Client: The target is a Flavobacterium outer membrane protein with a beta-barrel domain: MRKLFFLLLFVFSLTKVHSQEIYLQTGKNFTNYDYKSDNSSAPSLQAGSGNFYEIGYIMTLNNEKLKYAIGLGLNEYNAIGGSVVNSYSWNTQYLGIQNTFSVAFVKAKGFEGTAHAGLGMSTLIYGKQNLNGQYLDLASQKEFSGFWVAPRLGIQASYNIENDIFLSLGYGYAKSFNLTNSTTEKLSFNTNQIQFGLHFMFK

My starting design is an 85-residue minibinder: MSALTILKLALIWIIMHSIFDLIDHEHELEFYAWNSEFKLHAEKAEELRGLIGETKDIIKTNSEILPKVIAAPKAEKAAKAAKNN

Predicted starting complex, target first:
């Protein structure tokens, strides 16, 4: 029964594609880290900002309203903090695969508004803590490394600039969870993302 | 895709990326400028002021170029039409 259900899900994923796009996307991540340990409240860091870059492929599916995108993304998730006598920061880079479904809610001449929901899967490839000029490598820390998943929600507006070229401007909100952490100490983070993209359409 | 189209897209990308950088730098400056009596925060704030200036210059320079790249094909077409008539 379960293997048949899985097979049916696989067959469903083979639905016909009506059109295709390649996209490049960039923008900023404004990230708030949430760190929980023991019985103490750890002080939260303030949101810093980081760049993100994503390249991928968009398939417009049945009924021309639904789109699926798969992309490779590099995300910087930075946070800053300090006191009157201390300065510290976390700077991380995560490499991952982004899976996104989008639904158009507005279409006009040369313009499209979409809502999107997706799931990102990523791992840390670079991380550094700076405390008053002293550095700690975060890639060796279990709280930051390993396998991460991030559900995302957002909206996007697209505008046709030339025949098969669109510009997009969007906003996304994601929450990232480490699936390989122990239950003793838990790190998660949320991100507000401003997005700018170039889309190249083809048959 | 023509060379002018590629140049137009590159300029748009640079301008938008730089606008996002400007938002970023101004957001961080607000944090570090709050405690300017702490040397490390004062140093970071001054670095950010420099980056803000550089980013504004990039936006200005490329924003002055972009309209000319947009207009170039139209001006060439109009000149040819006038010459042929």
């Amino acid at each position: 029964m379960r293997k048949l259900f899985f097979l049916l899900l696989f067959v469903f994923s083979l639905t016909k594609v009506h059109s295709q796009e390649i996209y490049l996307q960039t923008g900023k991540n404004f990230t708030n880290y949430d760190y929980k340990s023991d019985n103490s409240s750890a002080p939260s860091l303030q949101a810093g900002s980081g760049n993100f870059y994503e390249i991928g492929y968009i398939m417009t599916l049945n009924n021309e309203k639904l789109k699926y995108a798969i992309g490779l993304g590099l995300n910087e998730y930075n946070a800053i903090g300090g006191s009157v006598v201390n300065s510290y920061s976390w700077n991380t880079q995560y490499l991952g695969i982004q899976n996104t479904f989008s639904v158009a809610f507005v279409k006009a001449k040369g313009f499209e508004g979409t809502a999107h929901a997706g799931l990102g899967m990523s791992t840390l490839i670079y991380g550094k803590q700076n405390l008053n000029g002293q550095y700690l490598d975060l890639a060796s820390q279990k709280e930051f490394s390993g396998f991460w998943v991030a559900p995302r929600l957002g909206i996007q507006a697209s505008y046709n600039i030339e025949n098969d070229i669109f510009l997009s401007l969007g906003y996304g909100y994601a929450k990232s969870f480490n699936l390989t952490n122990s239950t003793t100490e838990k790190l998660s983070f949320n991100t507000n993302q401003i997005q700018f993209g170039l889309h190249f359409m083809f048959k | 895709m023509s060379a002018l189209t590629i140049l137009k897209l590159a300029l748009i990308w640079i301008i938008m990326h730089s606008i996002f950088d400007l938002i970023d730098h101004e957001h961080e400056l607000e944090f570090y400028a709050w405690n300017s009596e702490f040397k490390l925060h004062a140093e970071k704030a001054e670095e950010l002021r420099g980056l803000i200036g550089e980013t504004k210059d990039i936006i200005k320079t490329n924003s002055e170029i972009l309209p000319k790249v947009i207009a170039a094909p139209k001006a060439e077409k109009a000149a040819k039409a006038a010459k042929n008539n």

Where does it sit?

Consultant: Its first helix lies across the target's strands, against hydrophobic residues such as Leu167, Phe196 and Leu198, and makes salt bridges to target Lys28 and Glu162. The binder's loop and the start of its second helix meet the target loop from Ser83 to Asn86. All structures and outcomes here are computed, and none is confirmed by experiment.

Client: Call the best design so far the template. Does Asp24Tyr weaken its binding?

Consultant: Yes, predicted binding is far weaker. Binder Asp24, in the first helix, forms a salt bridge with target Lys28 and a hydrogen bond with target Ser49. The mutant cannot be placed reliably, so the cause is uncertain, but a bulky ring may not fit there.

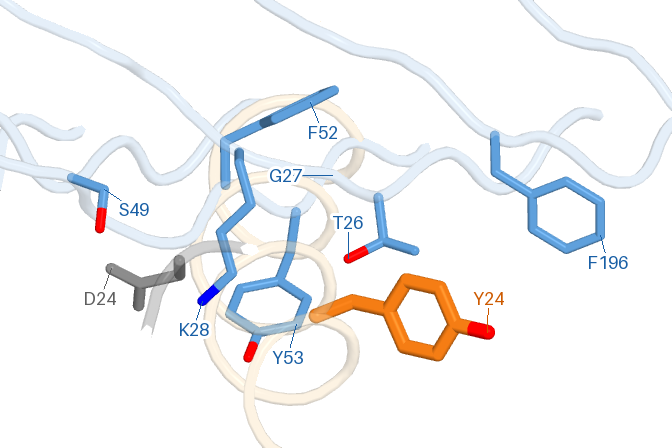
Asp24Tyr overlaid on the template's pose near target Lys28 and Ser49, with the old side chain gray, the new one orange and target residues blue. Dashes in these pictures mark polar contacts in a single prediction; the text follows the consensus of the predictions, so the two can differ.

Client: Where does Phe38Asn stand relative to the template?

Consultant: Ahead in predicted binding, so it becomes the template. In the binder's loop, phenylalanine rests against target residues Val84 to Ser87. Asparagine keeps the Val84 contact and hydrogen-bonds to the target backbone at Ser83 and Asn86, although binder Asn35 loses its own bond to Ser83. An amide probably suits this exposed backbone better than a ring does.

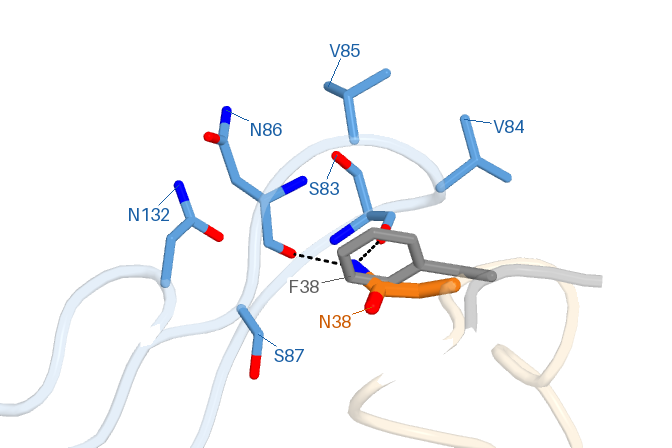
Phe38Asn beside target Ser83, Val84 and Asn86.

Client: Does Glu37Gln leave the target bound more firmly?

Consultant: No, about as firmly in the prediction, so Glu37 stays. Both side chains lean from the binder's loop onto target Val84, which suggests that the charge matters little to this contact.

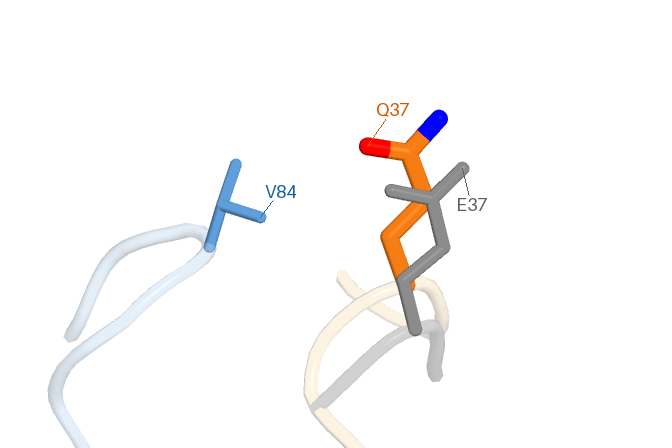
Glu37Gln next to target Val84.

Client: Would ordering Trp13Arg give me a better binder?

Consultant: No, a far worse one is expected. Binder Trp13, on the first helix, covers target Leu24, Gln25, Thr26, Phe196 and Leu198. With arginine, no dependable bound arrangement emerges. Presumably a flexible, charged side chain cannot replace a broad ring on this largely hydrophobic patch.

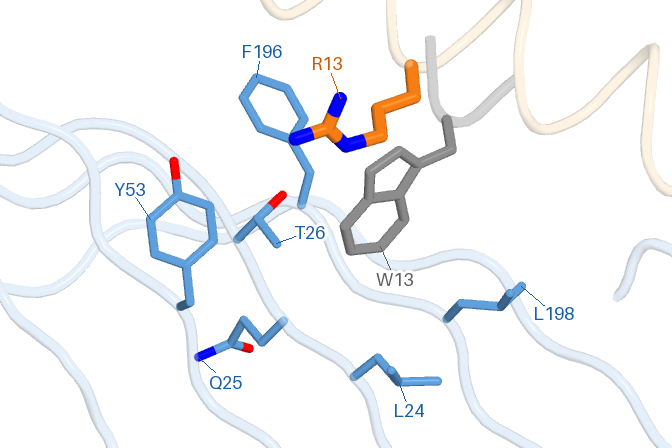
Trp13Arg with target Leu24, Thr26, Phe196 and Leu198.

Client: Does Asn38Ser make the binder better or worse?

Consultant: Much worse, by prediction. Serine only grazes target Val84 and loses the hydrogen bonds to the target's Ser83 and Asn86 backbone. Binder His27 also lets go of target Phe30 and Ala47. Serine is polar, but probably too short to bridge the loop as asparagine does.

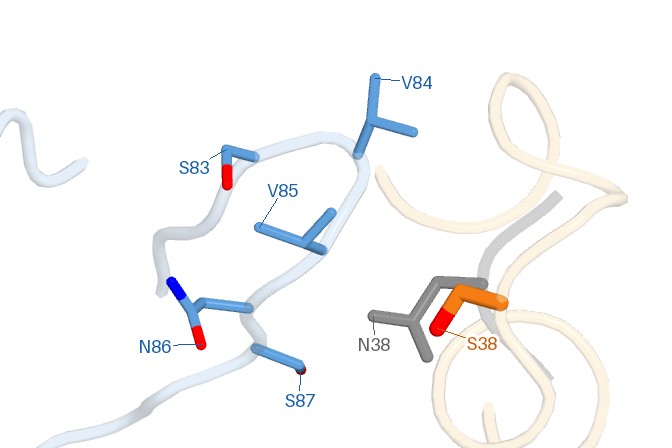
Asn38Ser beside target residues Ser83 to Ser87.

Client: True or false: Asn38Tyr would outperform the template.

Consultant: False, it is predicted to fall far short. The amide that bonds to the target backbone is gone, and the mutant has no convincing placement. Taken with phenylalanine and serine, this suggests that binder position 38 depends on asparagine's particular geometry, which neither bulk nor a hydroxyl replaces.

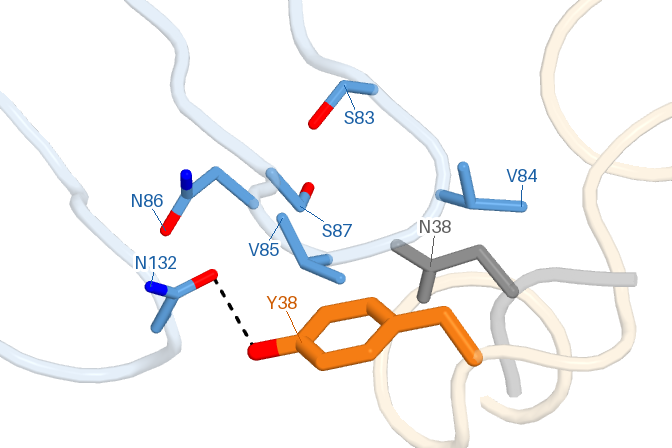
Asn38Tyr with target Ser83, Val84, Asn86 and Asn132.

Client: Does Trp13Phe weaken binding?

Consultant: Yes, the predicted loss is large. Phenylalanine still reaches target Thr26, Phe196 and Leu198 and adds Leu167 and Gly197, but gives up Leu24 and Gln25. Nearby, binder Leu9 and Ile12 lose their packing on target Phe200 and Leu167, respectively. Being aromatic seems insufficient: the patch appears to need tryptophan's full breadth.

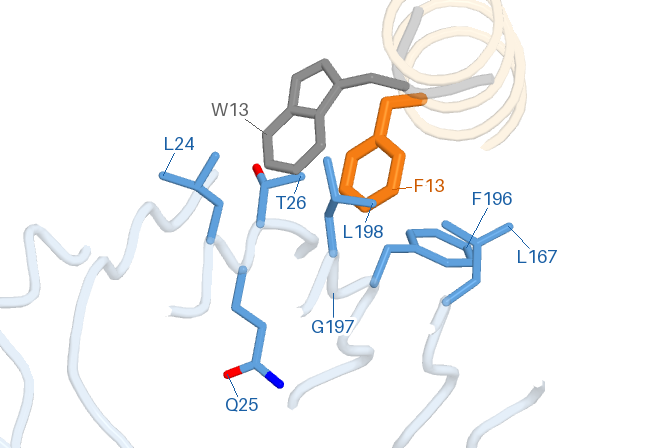
Trp13Phe among target Leu24, Gln25, Leu167 and Phe196.

Client: Where does the Ile23Met mutant stand against the template?

Consultant: Behind it in modelled binding. Binder Ile23, on the first helix, brushes target Phe30 and Ile194. Methionine brushes only Ile194, and binder Phe20 loses contact with target Gln195. A compact, branched side chain may sit better here than a long, flexible one, though such light contacts are thin evidence.

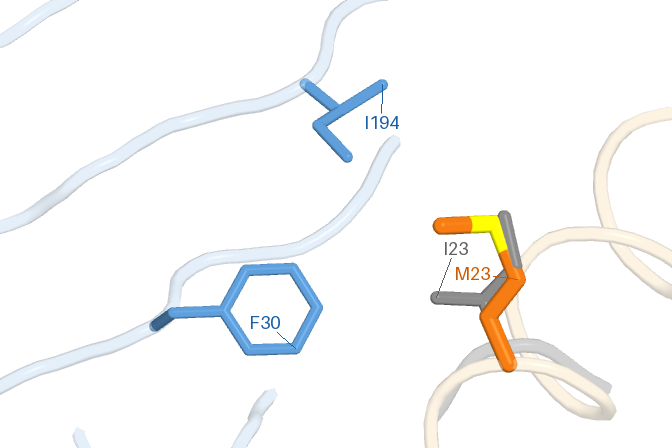
Ile23Met near target Phe30 and Ile194.

Client: Is the target held more firmly with Ile23Val?

Consultant: No, the expected hold is about the same, and the template keeps Ile23. Valine retains a light touch on target Phe30. Binder His17 gains packing on target Tyr53, while binder His27 loses it on Phe30. The tie fits the idea that a compact, branched residue is enough here.

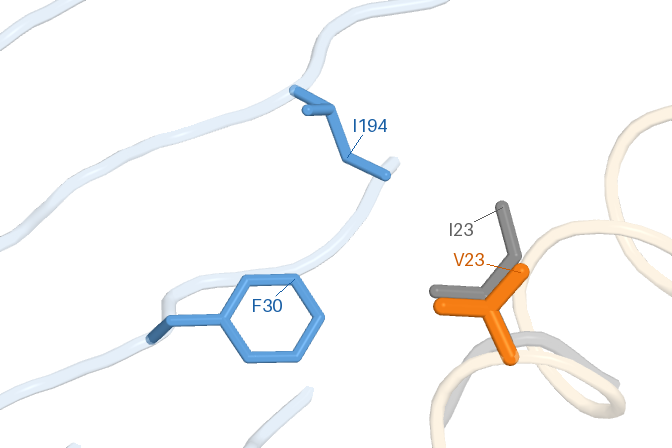
Ile23Val near target Phe30 and Ile194.

Client: Would I get a better binder by ordering Lys8Gly?

Consultant: No, the prediction is for a much worse one. Binder Lys8 lies against target Glu162 and forms a salt bridge with it, whereas the mutant finds no trustworthy position on the target. Glycine removes that charge pair and may also loosen the first helix, and the two effects cannot be separated here.

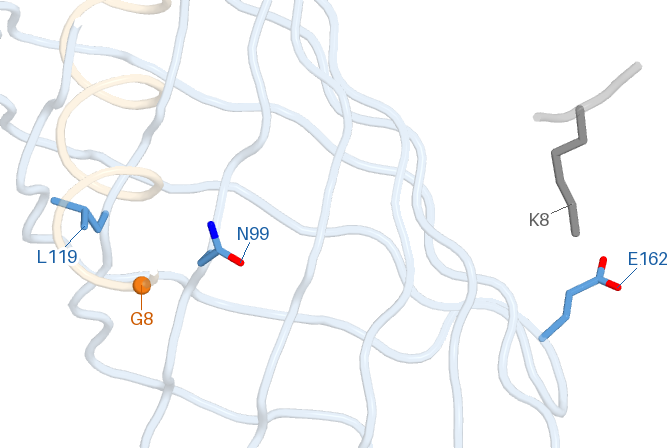
Lys8Gly overlaid on the template's pose, with target Asn99, Leu119 and Glu162.

Client: Is the binder better or worse with Asp21Ile?

Consultant: Far worse, as modelled. Binder Asp21, on the first helix, pairs with target Lys28, while isoleucine makes no lasting target contact. Binder Phe20, His27 and Glu37 also lose some packing. The likely cost is the salt bridge, which a hydrocarbon side chain cannot supply.

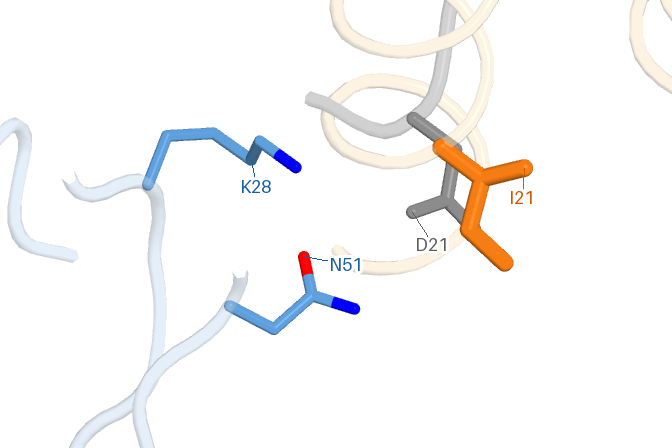
Asp21Ile with target Lys28 and Asn51.

Client: True or false: Pro73Asp would beat the template at binding.

Consultant: True, it is predicted to bind better, and it joins Phe38Asn in the template. Binder Pro73, in the second helix, has no steady contact with the target. Aspartate lands near target Glu162, a meeting of like charges that cannot explain the gain. However, binder Lys77 gains a salt bridge to Glu162, even as binder Thr5 loses a hydrogen bond and Lys8 its packing there. Removing proline may let the helix settle and bring Lys77 into reach.

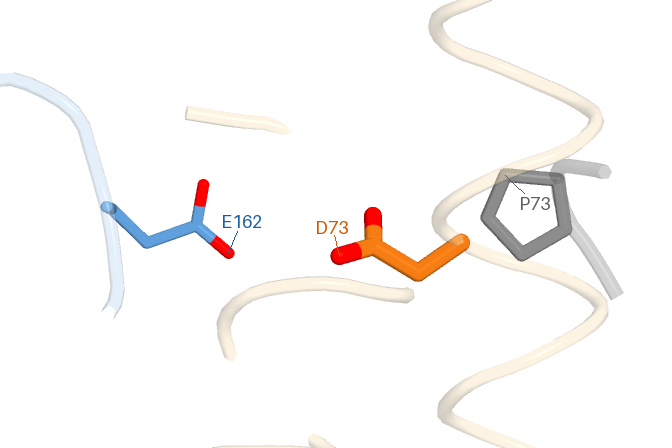
Pro73Asp near target Glu162.

Client: Does Lys8Arg weaken binding?

Consultant: No, predicted binding looks unaffected, and Lys8 stays. Arginine preserves the salt bridge to target Glu162. Set beside the glycine mutant, this suggests that either long, positive side chain serves at this binder position.

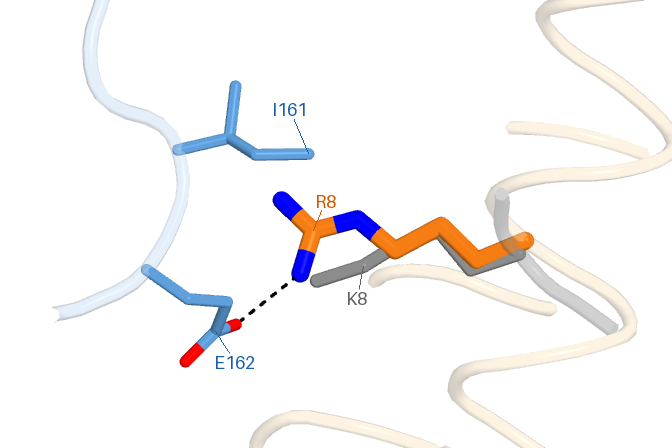
Lys8Arg beside target Ile161 and Glu162.

Client: Where does Glu28Phe rank against the template?

Consultant: Below it in computed binding. Binder Glu28, on the first helix, hydrogen-bonds to target Ser49. Phenylalanine trades that bond for packing on target Gly48, Ser49 and Ile80, while binder Asp24 and His27 lose packing on target Ser49 and Phe30, respectively. The ring may disturb its neighbours more than its new contacts repay.

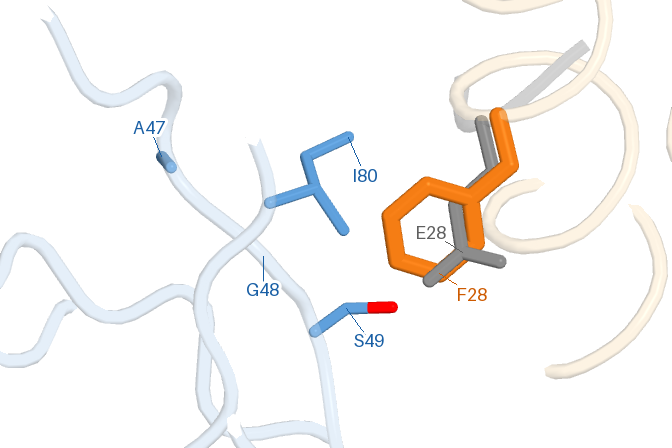
Glu28Phe with target Gly48, Ser49 and Ile80.

Client: Does Asp24Gly leave the target bound more firmly?

Consultant: Yes, more firmly in the prediction, so it enters the template. Glycine gives up the salt bridge to target Lys28 and the hydrogen bond to target Ser49, and only skims target Phe30 and Ser49. Binder Phe20 and Glu28 each lose a contact too. In return, binder Asp21, Ile23 and His27 gain packing on target Lys28, Ile194 and Gly48, respectively. Given how tyrosine fares, room probably matters more than charge here, with glycine letting the helix sit closer.

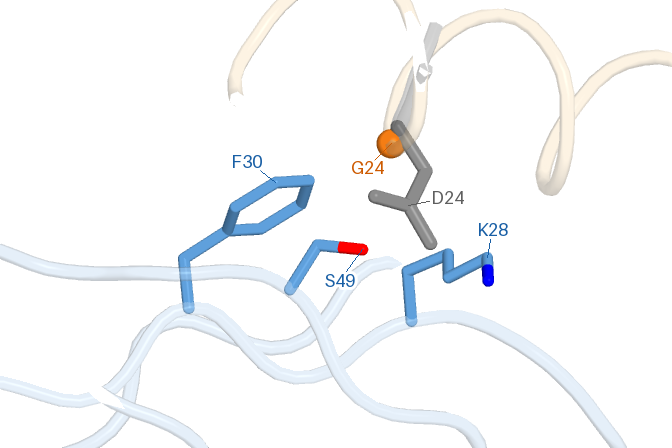
Asp24Gly with target Lys28, Phe30 and Ser49.

Client: Which design is best overall?

Consultant: Phe38Asn+Pro73Asp+Asp24Gly, which has a confidently modelled interface and is predicted to bind far better than the starting design. Its sequence is: MSALTILKLALIWIIMHSIFDLIGHEHELEFYAWNSENKLHAEKAEELRGLIGETKDIIKTNSEILPKVIAADKAEKAAKAAKNN

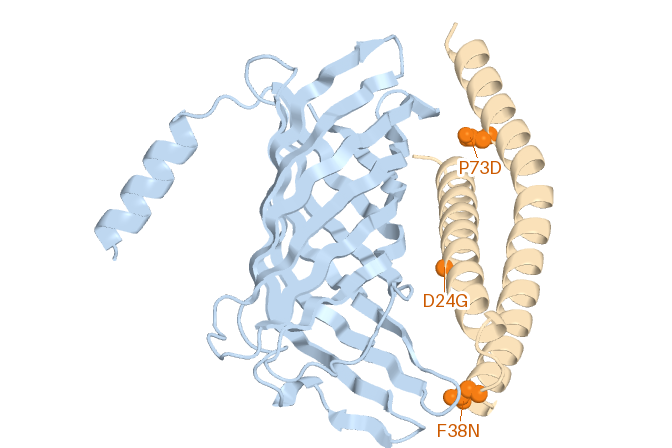
The whole Phe38Asn+Pro73Asp+Asp24Gly complex, with the target pale blue, the binder pale orange and the changed side chains as orange spheres.

Client: What does this target want from a binder?

Consultant: The predictions favor a helix that lays Leu9, Ile12, Trp13, Met16 and Phe20 over the target's hydrophobic strands. Of these, only position 13 is varied, and tryptophan is far ahead of phenylalanine and arginine. Around that core, they favor lysine or arginine at binder position 8 facing target Glu162, aspartate at 21 facing target Lys28, and asparagine at 38 bonding to the target's loop backbone.

Elsewhere on the binder, they prefer glycine at 24, isoleucine or valine over methionine at 23, and glutamate over phenylalanine at 28. Aspartate beats proline at 73, perhaps by helping binder Lys77 reach target Glu162, while position 37 accepts glutamate or glutamine. They argue against a bulky ring at binder position 24, against serine or an aromatic at 38, and against stripping the charge from 8 or 21.